# Binding the loop arginine and exposed strands of CheW

An arginine on a loop of the chemotaxis protein CheW, from the Terrabacteria group, marks one end of the site considered here. Beside it lie strands bearing isoleucines and valines, against which a 74-residue minibinder rests its second and third helices. Every complex described is a computed model, and every binding outcome is a prediction drawn from those models, with nothing measured.

Target sequence: MEHQLVVFELENEKYGVDIASVEGIIKMQEITRLPHAPEFIEGITNLRGTIVPVVDLRTRFGLPRKEPTRDTRIVIANMDSSKVGIIVDAVTQVIRVPEDKIEPPPQMSVTINSAFIKNIAKLESELVILLDLGKVLSTEEREALTVMA

Starting binder: GARRAVREFRRAARRLFRETPFEEIPAKFDRAFRQFLAFADNQDSERDREILLEGAIEIYDEGQEAYDELRRQQ

This is the structural model for those sequences.
């Protein structure tokens, strides 16, 4: 059995999400800020008629802010029949990882809070941190942001 | 090869925008994108997967631009 991931970069580290959850990958576009939303919420964007909350992963993870570049993307992921956008530094790979290379989060902290980590993929020369998107933005938070828009 | 598949997807996406009722385009285009991403995932070559991913991202951007143009014409 293999895990199939879309790999993206954030602060020189590699992260992945299940390819089955990816519904789109777009360039940075205009985001409407929501005045009382948590700091890690960049705002909302209108993706062809659907309102999508957009999370700034650097802020969510306590990493330094970075100005968008030409490589910056918003990954649109499906969460329980609704969408969330996550801002990433670049989207770089589609990989397949054998199950025996997938490990639970280490007991010691990695760069980010292990609460956001589903698993770690150990590749030949690097690690890919598999995100738990439900922990990054809960269903309740997503619903509240959509109502605020 | 991988580059030919990207060209074929680009043509299919353009045909979809031309021939599909406006209100149906978002769902059909997103479905086509996911199908192409699944195709890329099924390639054994890492280089092929990278070429296909890059192409998929470019074509998704092109589709967003095409959609915005059609929306202005509605």

Each variant is compared with the incumbent, the best design up to that point.

## Around the target's R48 loop

What does Q64→F do on the binder's helix 3? The variant is predicted to bind more weakly than the start. Q64 hydrogen-bonds to target R48, whereas with phenylalanine the model cannot place the binder reliably. The ring has no oxygen to accept that bond, which probably accounts for the loss.

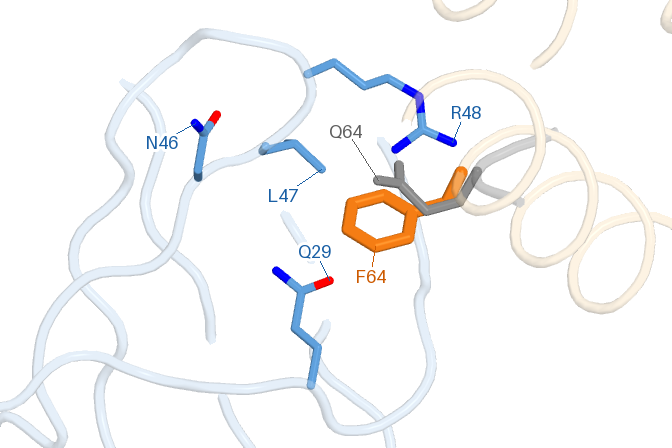
Binder mutation Q64→F, with the old side chain in gray, the new one in orange and target Q29, N46, L47 and R48 in blue. Dashes in these pictures mark polar contacts in a single prediction; the text goes by what most predictions agree on, which may be fewer bonds.

How does P26→Y fare on helix 2? It brings a large predicted loss. Proline only grazes target R48, and the tyrosine variant has no dependable binding position. A bulky ring may not fit beside the loop, though there are no contacts to confirm this.

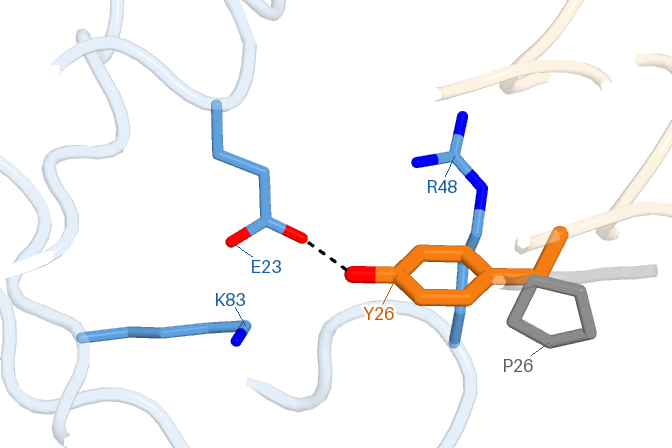
Binder mutation P26→Y beside target E23, R48 and K83.

What about P26→S at the same position? This variant is predicted to bind much more tightly and becomes the incumbent. Serine turns proline's glancing contact into a hydrogen bond and packing with target R48, suggesting that a small hydroxyl group suits the arginine. Elsewhere, binder D61 trades its hydrogen bond to the target's K27 backbone for a salt bridge with R73, and binder Q64 settles against target I26.

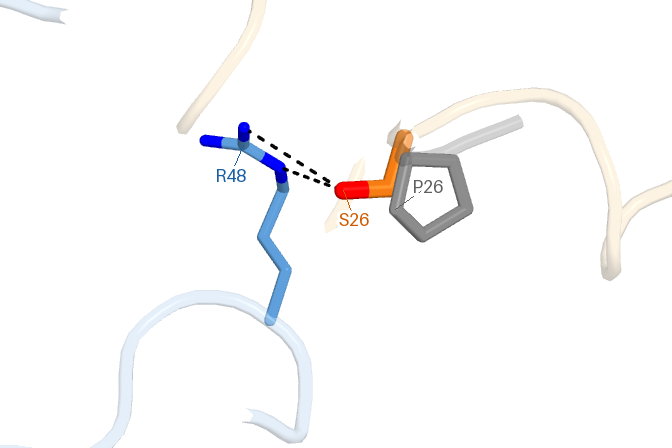
Binder mutation P26→S beside target R48.

## Across the target's strands

What follows from pairing L37→S on helix 2 with R49→L on helix 3? The modelled interface deteriorates sharply. In the incumbent, L37 rests on target I19 and V22, while R49 lies against target V94 and hydrogen-bonds to its backbone. The variant's placement is uncertain. Serine offers little nonpolar surface and leucine's side chain cannot donate a hydrogen bond, so either mutation could be responsible.

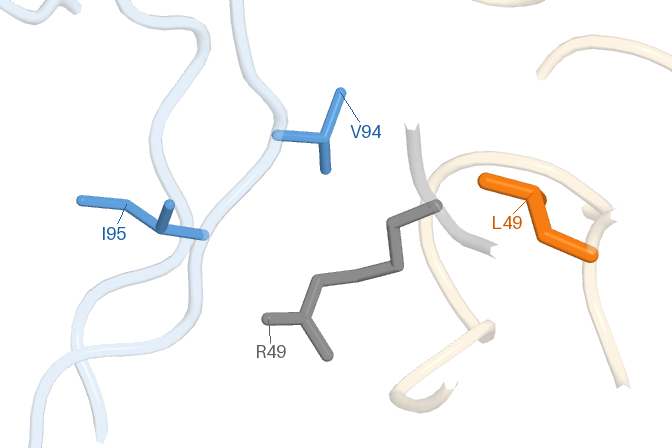
Binder mutation R49→L near target V94 and I95, with the variant laid onto the earlier design's pose.

How do A40→G on helix 2 and I57→L on helix 3 perform together? They are predicted to be beneficial, and both carry forward. A40 has no lasting target contact, but the glycine backbone hydrogen-bonds to target R96. Leucine keeps isoleucine's contacts with target I25 and R73 while letting go of V91, and some packing by binder S26, F33 and D41 also disappears. Glycine's flexibility may help the backbone reach R96, but the gain cannot be assigned to either mutation alone.

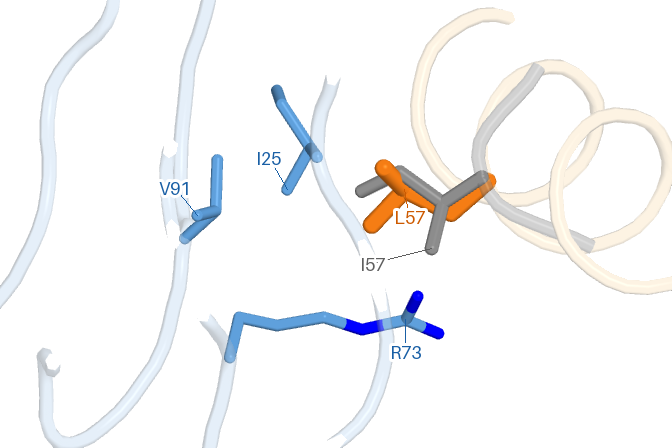
Binder mutation I57→L among target I25, R73 and V91.

What is the effect of D61→T on helix 3? By the model, the variant is far less likely to bind. Aspartate leans on target K27 and forms a salt bridge with R73, whereas threonine merely brushes K27. A negative charge appears to matter beside these basic residues, and a neutral hydroxyl seems a poor substitute.

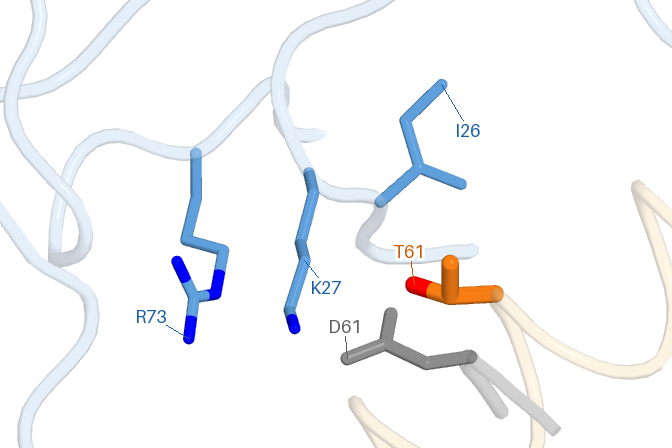
Binder mutation D61→T near target I26, K27 and R73.

What happens with A13→V on helix 1 and D41→A on helix 2? The modelled interface improves, and this variant takes over as incumbent. Position 13 makes no steady contact before or after. D41 only skims target R96, but alanine nestles against target Q4, V94 and I95, and its backbone hydrogen-bonds to that of R96. Binder R34 also gains packing with target A20, a hydrogen bond to the V22 backbone and a salt bridge with E23. The contacts suggest that a small, uncharged residue at 41 lets the helix sit closer, although V13 may contribute indirectly.

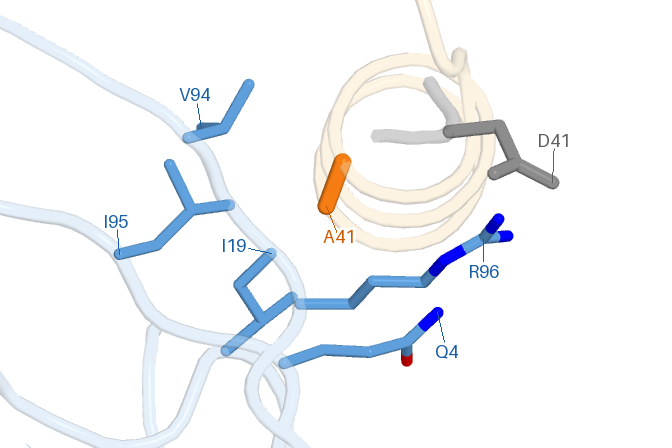
Binder mutation D41→A among target Q4, I19, V94, I95 and R96, with the old binder laid onto the new pose.

How does helix 3 respond to R49→F? The mutation is predicted to be strongly deleterious. Arginine hydrogen-bonds to the target's V94 backbone and lies along I95, while phenylalanine hardly reaches V94. The backbone pairing of binder A41 with target R96 and the salt bridge from binder D61 to target R73 are lost too. Despite its nonpolar side chains, this strand seems to call for a hydrogen-bond donor.

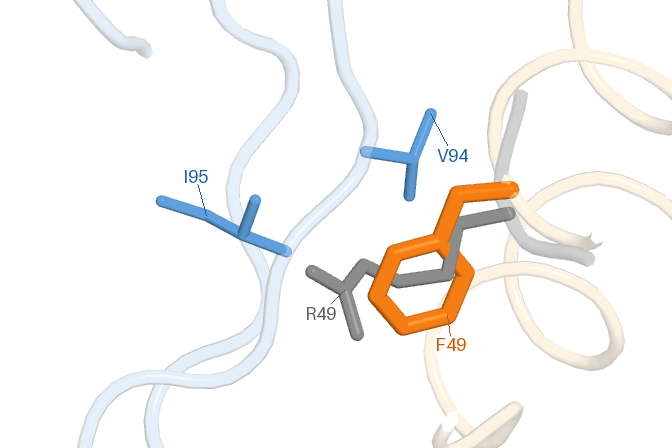
Binder mutation R49→F beside target V94 and I95.

Where does N42→Q on helix 2, combined with L57→F on helix 3, leave the design? It is predicted to bind more weakly. Glutamine keeps the backbone hydrogen bond to target R96 but loses asparagine's bond to Q4. Phenylalanine extends leucine's contact with target I25 to R73 and V91, yet binder L53, Y60 and Q64 each give up some packing. The ring may displace its neighbours, or the missing bond to Q4 may be the cost.

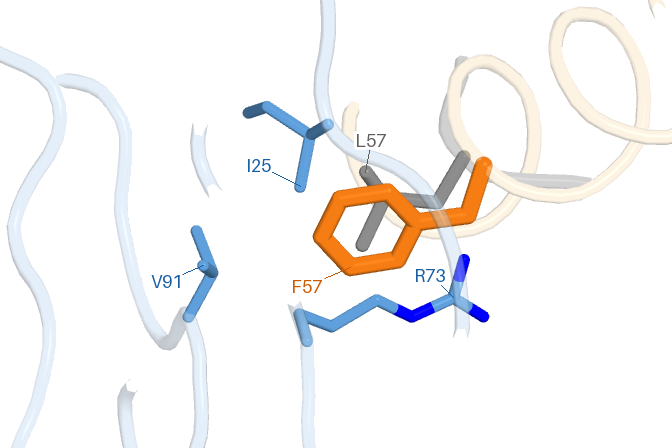
Binder mutation L57→F among target I25, R73 and V91.

And if A38→S on helix 2 accompanies L57→R? The result is a large predicted loss. The backbone hydrogen bond from position 38 to target Q4 disappears. The new arginine still touches target I25 and adds a hydrogen bond to the V91 backbone, but it brings a positive charge close to target R73. Repulsion is a plausible cause, though it cannot be separated from the effect of serine.

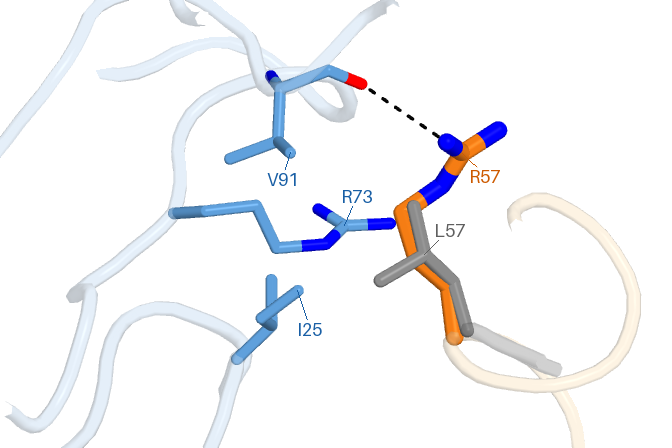
Binder mutation L57→R among target I25, R73 and V91.

## The two ends of the interface

What comes of R71→A, late in helix 3? It is predicted to be neutral, and the incumbent stays. Neither side chain holds a steady contact with the target, which fits a position outside the working interface.

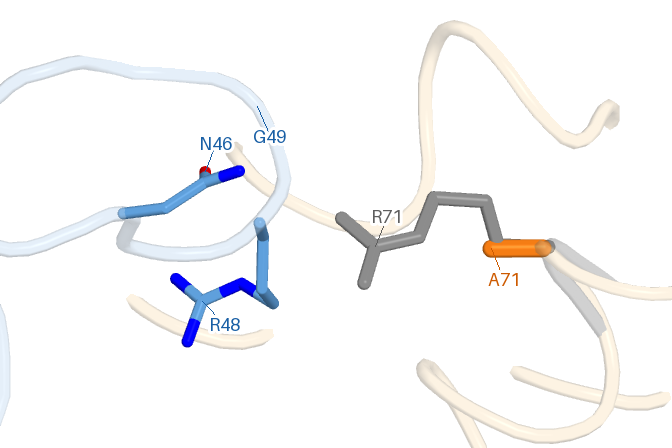
Binder mutation R71→A, shown with target N46, R48 and G49.

How do A41→W and N42→K fare at the end of helix 2? The model makes this variant less likely to bind. Tryptophan retains contact with target V94 but loses alanine's fit against Q4 and I95 and its backbone pairing with R96. Lysine keeps none of asparagine's hydrogen bonds to target Q4 and R96. The larger side chains probably hold the helix away from the strands, with the share of each unknown.

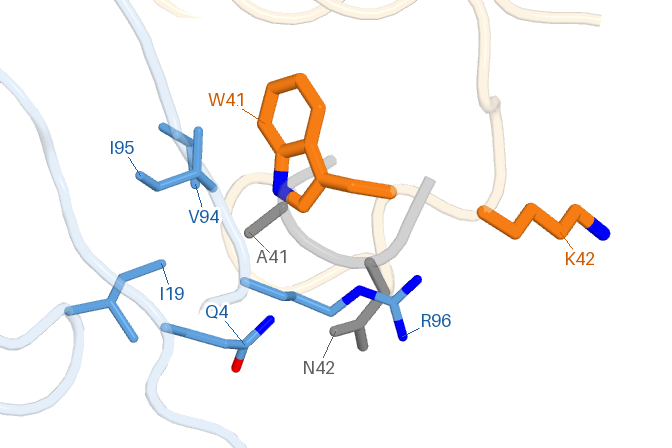
Binder mutations A41→W and N42→K near target Q4, I19, V94, I95 and R96.

## The face of helix 2 and its neighbours

What do F29→E and L37→I do together on helix 2? The variant is predicted to bind much more weakly. Glutamate forms a salt bridge with target R48, which phenylalanine scarcely meets, but binder S26 and Y60 lose their hydrogen bonds to that arginine. Isoleucine keeps leucine's contact with target I19 and drops V94. The new bridge may compete with existing partners of R48, and the branched isoleucine may fit less well, so the cause stays open.

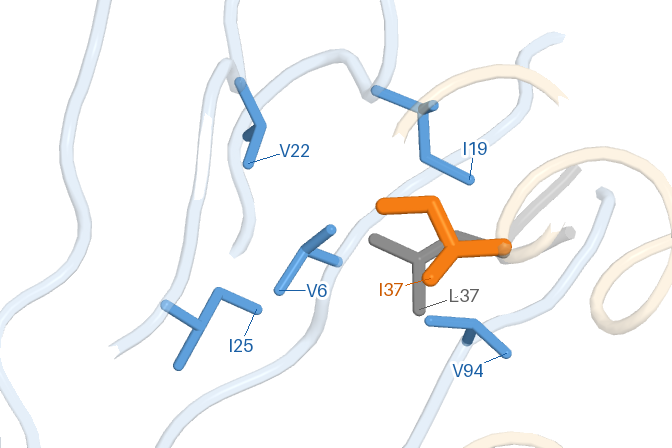
Binder mutation L37→I among target V6, I19, V22, I25 and V94.

What changes with D30→S on the same helix? Predicted binding stays about the same, so D30 is retained. Aspartate forms a salt bridge with target R48 but sits near the like charge of target E23. Serine hydrogen-bonds to both, including the E23 backbone. These bonds and the relief of repulsion plausibly offset the lost bridge.

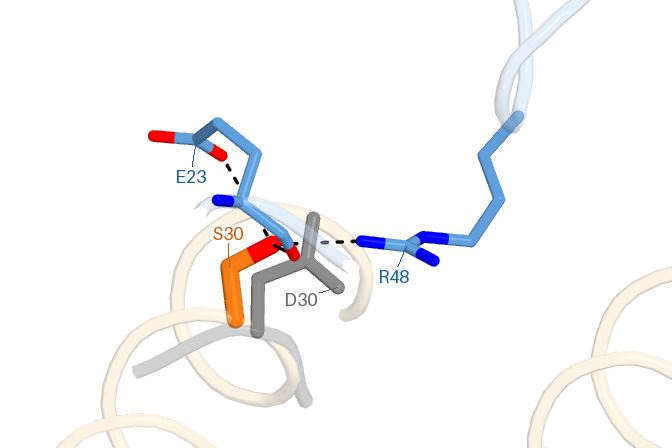
Binder mutation D30→S beside target E23 and R48.

How about R34→I, a turn farther along? It gives neither a clear predicted gain nor a loss, and is not carried forward. Arginine contacts target I19 and A20, bonds to the V22 backbone and pairs with the charge of E23. Isoleucine instead lies against I19, V22 and E23, so packing can apparently stand in for the polar interactions here.

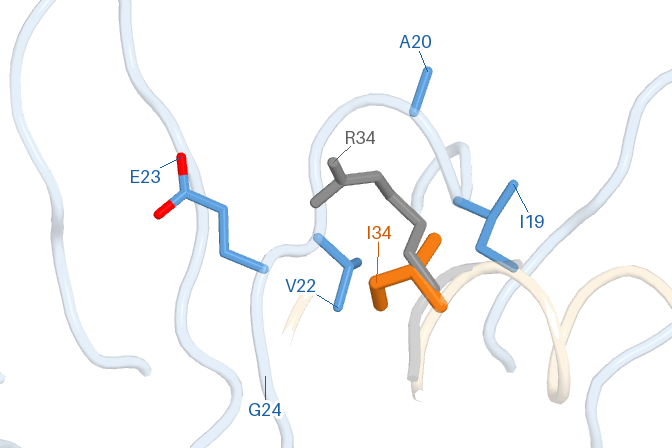
Binder mutation R34→I near target I19, A20, V22, E23 and G24.

What results when F33→G on helix 2 joins L57→F on helix 3? The modelled interface deteriorates. F33 covers target G24 and I25, contacts that glycine cannot maintain. The new ring at 57 reaches beyond target I25 to R73 and V91, but binder L37 and L53 come away from target V94, and Y60 from target I26. Added bulk on one helix does not seem to replace a ring removed from the other, although neither mutation is tested alone.

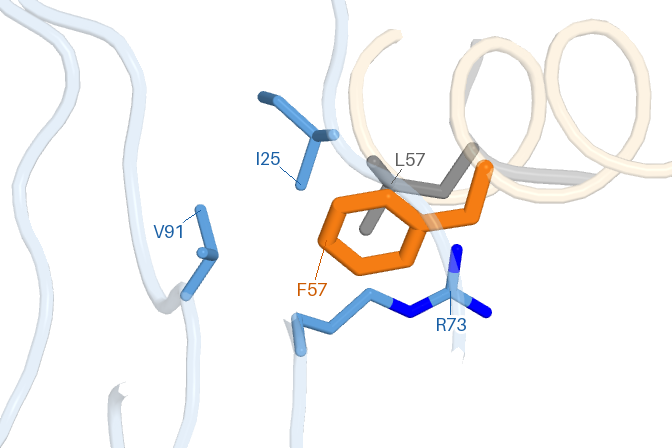
Binder mutation L57→F beside target I25, R73 and V91.

How does A41→L on helix 2 behave alongside Y67→F on helix 3? The pair is predicted to be strongly deleterious. Leucine keeps alanine's packing partners and adds target R96, to which its backbone still hydrogen-bonds, though no longer backbone to backbone. Either ring at 67 rests on target R48. Binder R34 and L37 lose some packing, perhaps because leucine nudges the helix outward, but these modest changes do not explain so large a loss.

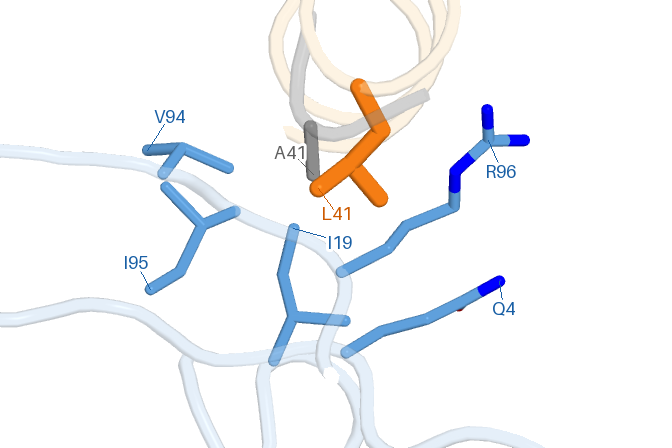
Binder mutation A41→L among target Q4, I19, V94, I95 and R96.

## The whole interface

The best design overall carries A13→V, P26→S, A40→G, D41→A and I57→L, and is predicted to bind much more tightly than the start. The model is confident about its interface.

Final binder: GARRAVREFRRAVRRLFRETPFEEISAKFDRAFRQFLAFGANQDSERDREILLEGALEIYDEGQEAYDELRRQQ

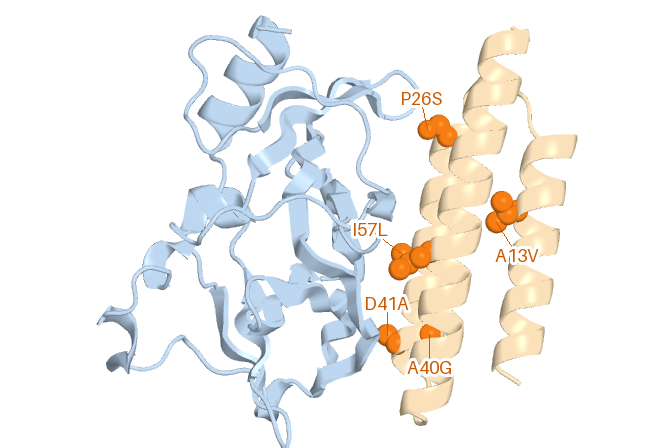
The whole final complex, with the target in pale blue, the binder in pale orange and the side chains that differ from the start as orange spheres.

What, then, does CheW want from a binder? Around target R48, the predictions favor hydrogen-bond acceptors: a small serine at binder position 26, aspartate or serine at 30, and glutamine at 64, with Y60 also bonding to the arginine. Across the strands, they favor a nonpolar face built from binder F33, L37, L53 and L57. Its borders are an acid at 61 facing target K27 and R73, and a donor such as arginine at 49 for the target's V94 backbone. Near target Q4 and R96, the preferred design has a small alanine at 41 and asparagine at 42, both making backbone hydrogen bonds. Binder positions 34 and 71 tolerate the replacements tried.

The predictions argue against aromatic rings at binder positions 26, 49 and 64, and against removing the charge at 61. Less firmly, because the evidence comes from paired mutations, they disfavor bulk at 41, phenylalanine or arginine at 57, an extra acid at 29, and stripping nonpolar side chains from 33 or 37.